Fitting a nanobody to a bacterial archease domain-containing protein

This site poses a problem of mixed chemistry. Helices, strands and loops bring charged and polar groups close to oily side chains, so a binder has to cover nonpolar surface while finding partners for the polar groups it takes away from water.

The target, a bacterial archease domain-containing protein or possibly one domain of it: MKPRGYRLLPHTADIRLEVRGQDLAGLFATSVTSLFSLLTDRRRVRAAETRTLEVSGRDLEDRLFLLLREALLLFTVDRFLVRSARGKMNRSGVRVEVRGEAFDASRHHAFREIKAVTAHGMVVERIPGGFAARYVIDV

The starting nanobody (VHH): QVQLQESGGGLVQAGGSLRLSCAASGNVSSIRLMGWYRQAPGKEREFVAGIIDEVIIYADSVKGRFTISRDNAKNTVYLQMNSLKPEDTAVYYCAATLSDTLETYWGQGTQVTVSS

All structures and outcomes here come from computer prediction, and none is an experimental measurement. Residues are numbered sequentially along each chain, not by an antibody scheme. Every step mutates the nanobody and is compared with the incumbent, the best design so far.

Q: What happens with D53→N in CDR2?

A: Predicted affinity decreases sharply. D53 packs against the target's helical S37, hydrogen bonds to it and forms a salt bridge with the target's R42. Asparagine is similar in shape but neutral, which suggests that the charge matters. The variant has no reliably modelled complex, so its contacts are unknown.

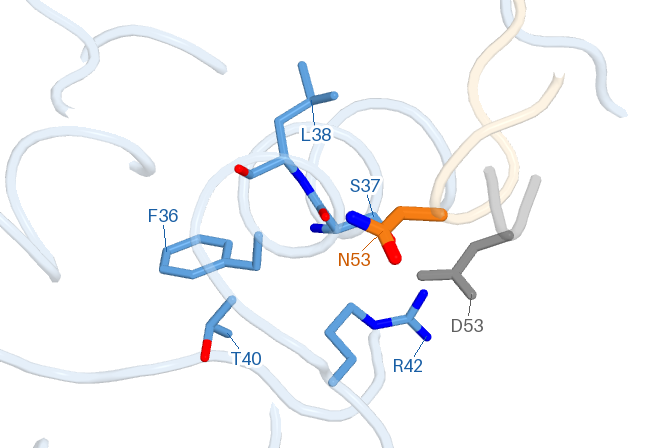
D53→N overlaid on the earlier pose, with the old side chain gray, the new one orange and target residues including S37 and R42 blue. Throughout, dashed lines are the polar contacts of just the one model drawn; the text counts only contacts that most of the models share.

Q: How does D53→G fare?

A: It comes out far behind in the prediction, with no dependable pose. Glycine leaves no side chain to meet the target's S37 or R42, and it may also loosen the loop.

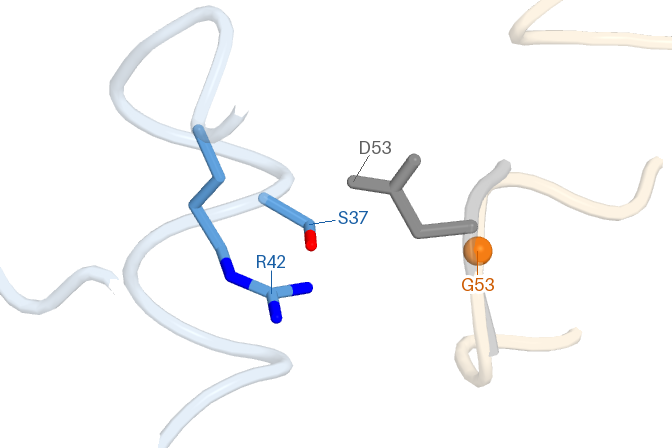
D53→G overlaid on the earlier pose, beside target S37 and R42.

Q: What does I31→R do in CDR1?

A: It is expected to reduce affinity greatly. I31 hydrogen bonds through its backbone to the target's R43. Arginine could in principle keep that bond, but a positive charge near R43 may be repelled. The model cannot place this variant with confidence, so that remains a guess.

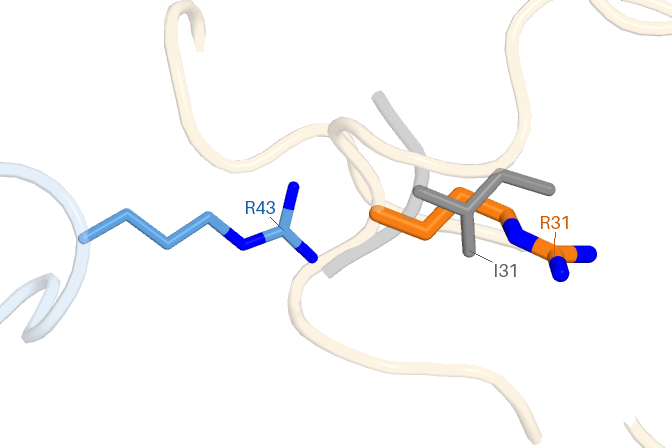
I31→R overlaid on the earlier pose, beside target R43.

Q: What about I52→F in CDR2?

A: This is predicted to be very harmful. I52 only grazes the target's L9, S37 and L38, and with phenylalanine no convincing complex emerges. Light contact need not mean there is room for a rigid ring.

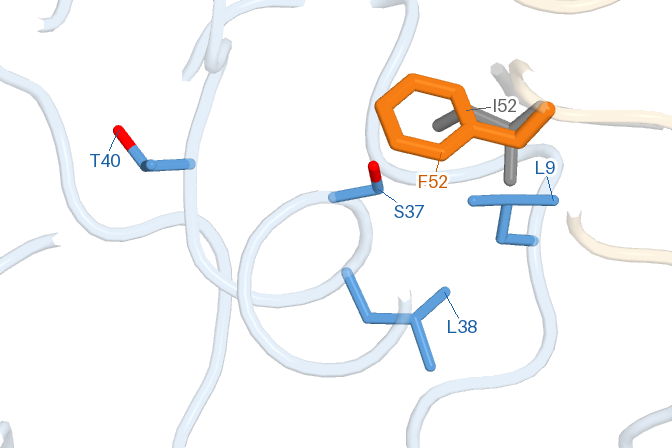
I52→F overlaid on the earlier pose, among target L9, S37, L38 and T40.

Q: What is the effect of S99→A in CDR3?

A: It is predicted to be harmless, though no improvement. S99 brushes the target's D41, R43 and R44, while alanine packs against R43. The hydroxyl seems to contribute little in this design, and the incumbent keeps serine.

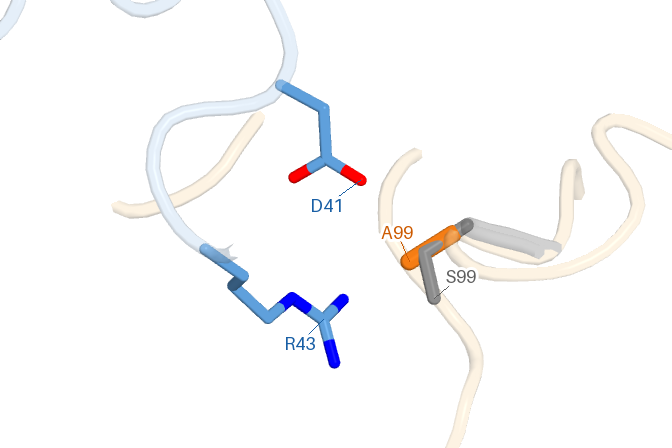
S99→A near target D41 and R43.

Q: How does L33→I in CDR1 compare?

A: It comes out behind in the prediction, and its pose is uncertain. L33 rests against the target's loop residue L9. Isoleucine is just as large but branches closer to the backbone, which may spoil the fit.

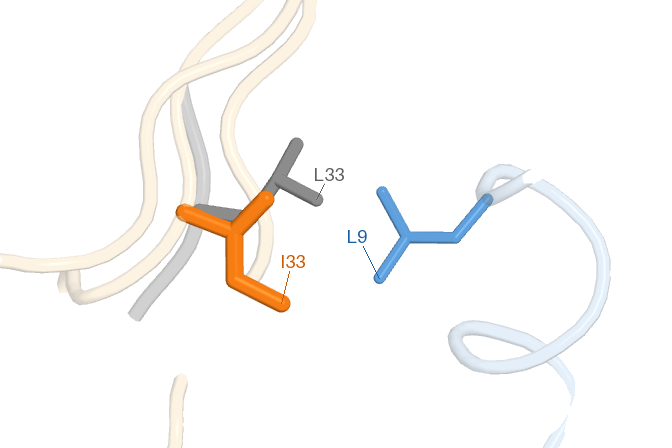
L33→I overlaid on the earlier pose, beside target L9.

Q: What follows from I57→F in CDR2?

A: Predicted affinity decreases steeply. I57 lies against I15 and L17 on a target strand, a natural pairing of aliphatic groups. Phenylalanine is also hydrophobic, but may be too broad for the space. There is no trustworthy pose in which to check.

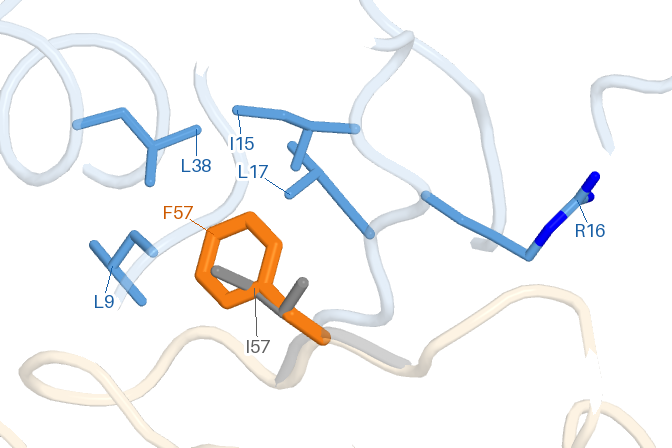
I57→F overlaid on the earlier pose, near target I15, L17 and L38.

Q: What does E54→Q do in CDR2?

A: It is expected to reduce affinity by a wide margin. E54 packs on the target's T30, hydrogen bonds to T33 and forms a salt bridge with R42. Glutamine keeps the length and can still hydrogen bond, so the lost charge is the likely cause, although the variant's placement is unreliable.

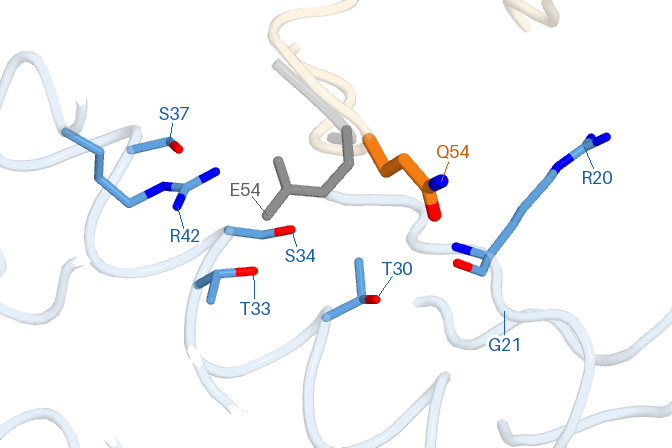
E54→Q near target T30, T33, S37 and R42.

Q: How does D53→S fare?

A: It too comes out far behind in the prediction, without a credible pose. A hydroxyl might reach the target's S37 but cannot form a salt bridge with R42. Asparagine, glycine and serine all lack the negative charge, the simplest explanation for their shared outcome.

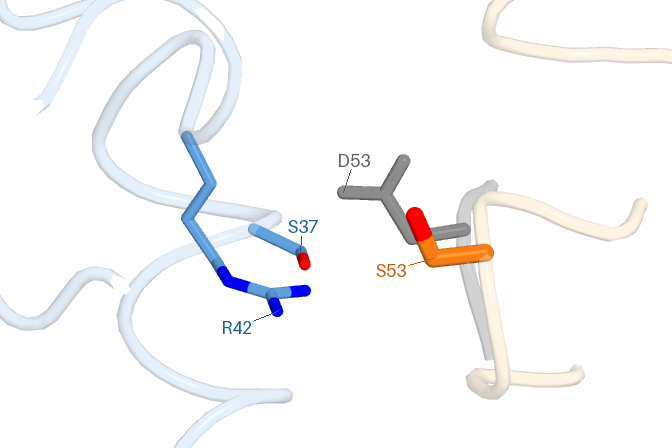
D53→S overlaid on the earlier pose, beside target S37 and R42.

Q: What happens when R32→W in CDR1 is combined with L102→M in CDR3?

A: Predicted affinity increases, and this pair enters the incumbent. R32 hydrogen bonds to the backbone of the target's S37 and T40 and packs on D41 and F111. W32 keeps the S37 bond and the F111 contact, offering a broad ring while removing a positive charge from an arginine-rich neighborhood.

L102 has a backbone hydrogen bond with the target's G5 and packs on Y6 and F111, whereas M102 keeps only F111. Elsewhere, the nanobody's I52 settles against S37 and its W106 leaves L8. Because the mutations arrive together, neither can be given the credit.

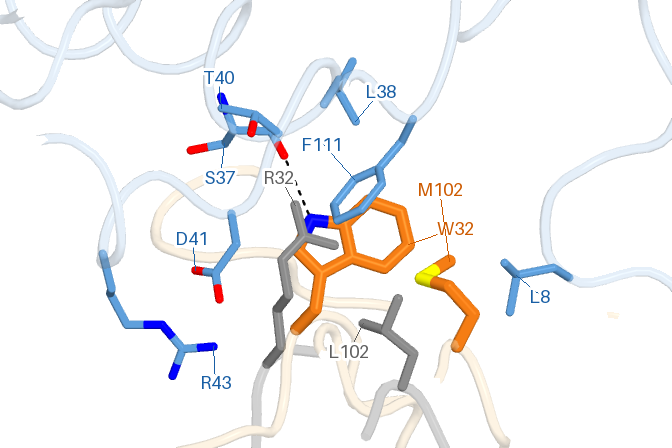
R32→W and L102→M with target residues including L8, S37 and F111.

Q: What about S29→D in CDR1 together with T104→K in CDR3?

A: The pair is predicted to be harmful, and neither mutation is kept. D29 makes the same backbone hydrogen bond to the target's R43 as serine does, with no new salt bridge. In the incumbent, T104 hydrogen bonds to the target's Y6, while K104 merely skims L8. The nanobody's M102 gains contact with L8 and its Y37 loses it. The missing Y6 bond could matter, but the two effects cannot be separated.

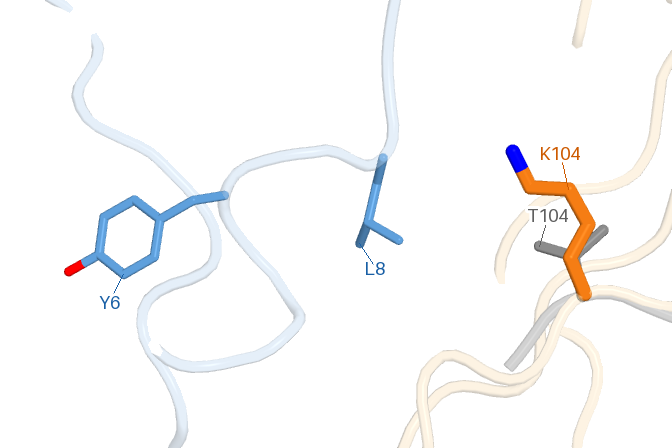
T104→K near target Y6 and L8.

Q: What does W32→F do?

A: It is expected to reduce affinity, so tryptophan stays. Phenylalanine still packs on the target's F111 but has no ring NH to donate to the backbone of S37. Arginine and tryptophan both make that bond, suggesting that a donor is valuable here. New contacts from the nanobody's T97, S99 and W106 to the target's G5, R43 and L8, respectively, apparently do not compensate.

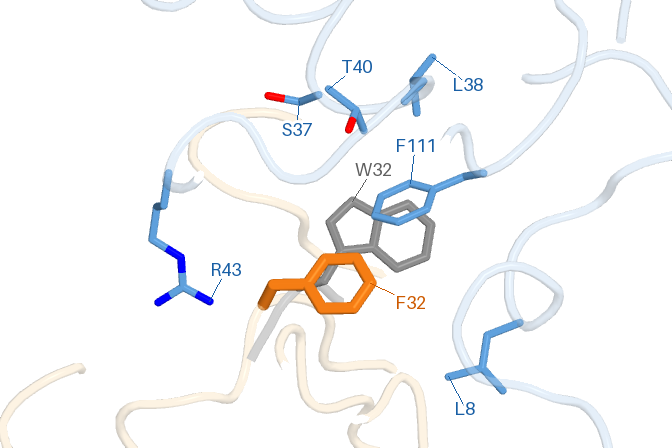
W32→F with target residues including S37, L38 and F111.

Q: How does I56→L in CDR2 compare?

A: It comes out ahead in the prediction and is carried forward. Both residues pair backbone to backbone with the target's strand residue E18. Leucine also packs against E18, a contact that isoleucine has in the starting design but lacks in the incumbent. Branching farther from the backbone may help it cover the glutamate's nonpolar stem.

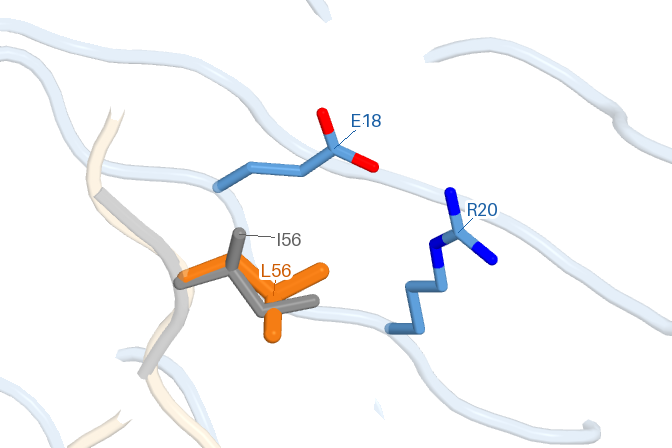
I56→L beside target E18 and R20.

Q: What comes of S30→I in CDR1 with T97→I in CDR3?

A: Predicted affinity decreases, and the incumbent stands. Position 30 has only glancing contact with the target's R43 before and after, and position 97 packs on L8 either way. These contacts do not explain the result.

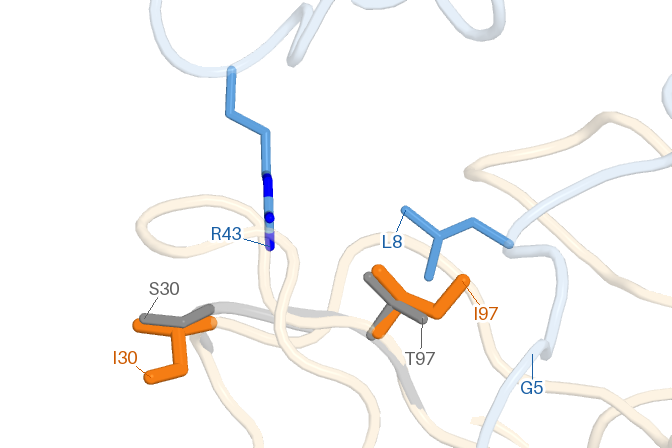
S30→I and T97→I near target G5, L8 and R43.

Q: What is the effect of V55→L in CDR2?

A: It is predicted to be helpful and joins the incumbent. V55 packs on the target's L17 and S34. Leucine keeps both and reaches L38, probably filling the space between strand and helix more fully. The nanobody's F47 and I57 also gain contact with the target's L9, and its Y58 pairs backbone to backbone with R16.

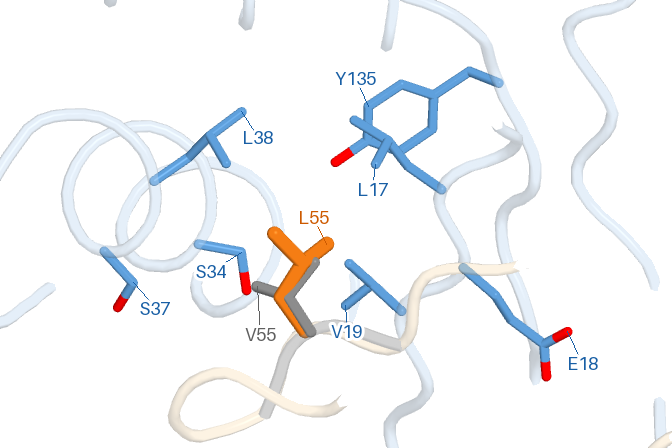
V55→L among target residues including L17, S34 and L38.

The best design overall carries R32→W, V55→L, I56→L and L102→M. It comes out far ahead of the start in the prediction, and its interface is modelled with confidence.

Its sequence: QVQLQESGGGLVQAGGSLRLSCAASGNVSSIWLMGWYRQAPGKEREFVAGIIDELLIYADSVKGRFTISRDNAKNTVYLQMNSLKPEDTAVYYCAATLSDTMETYWGQGTQVTVSS

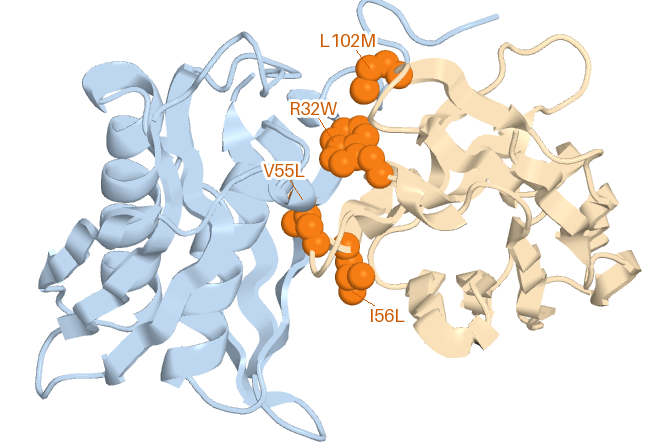
The whole final complex, with the target pale blue, the nanobody pale orange and the side chains that differ from the start as orange spheres.

What does this target want from a binder? The predictions favor an interface centered on CDR2, with acidic side chains at nanobody positions 53 and 54 facing the target's R42. They favor leucine at 55, between the target's L17 and L38, and leucine at 56 against E18, while the backbone at 56, 58 and 60 pairs with the target's E18, R16 and D14.

In CDR1, the predictions favor tryptophan at 32, which both packs on the target's F111 and donates a hydrogen bond to the backbone of S37, and leucine at 33 against L9. The backbone at 29 and 31 holds the target's R43. In CDR3, M102 meets F111, though its separate value is untested, and position 99 tolerates alanine in the starting design.

The changes to avoid, as computed, are neutralizing 53 or 54, placing arginine at 31 or isoleucine at 33, and putting phenylalanine at 32, 52 or 57.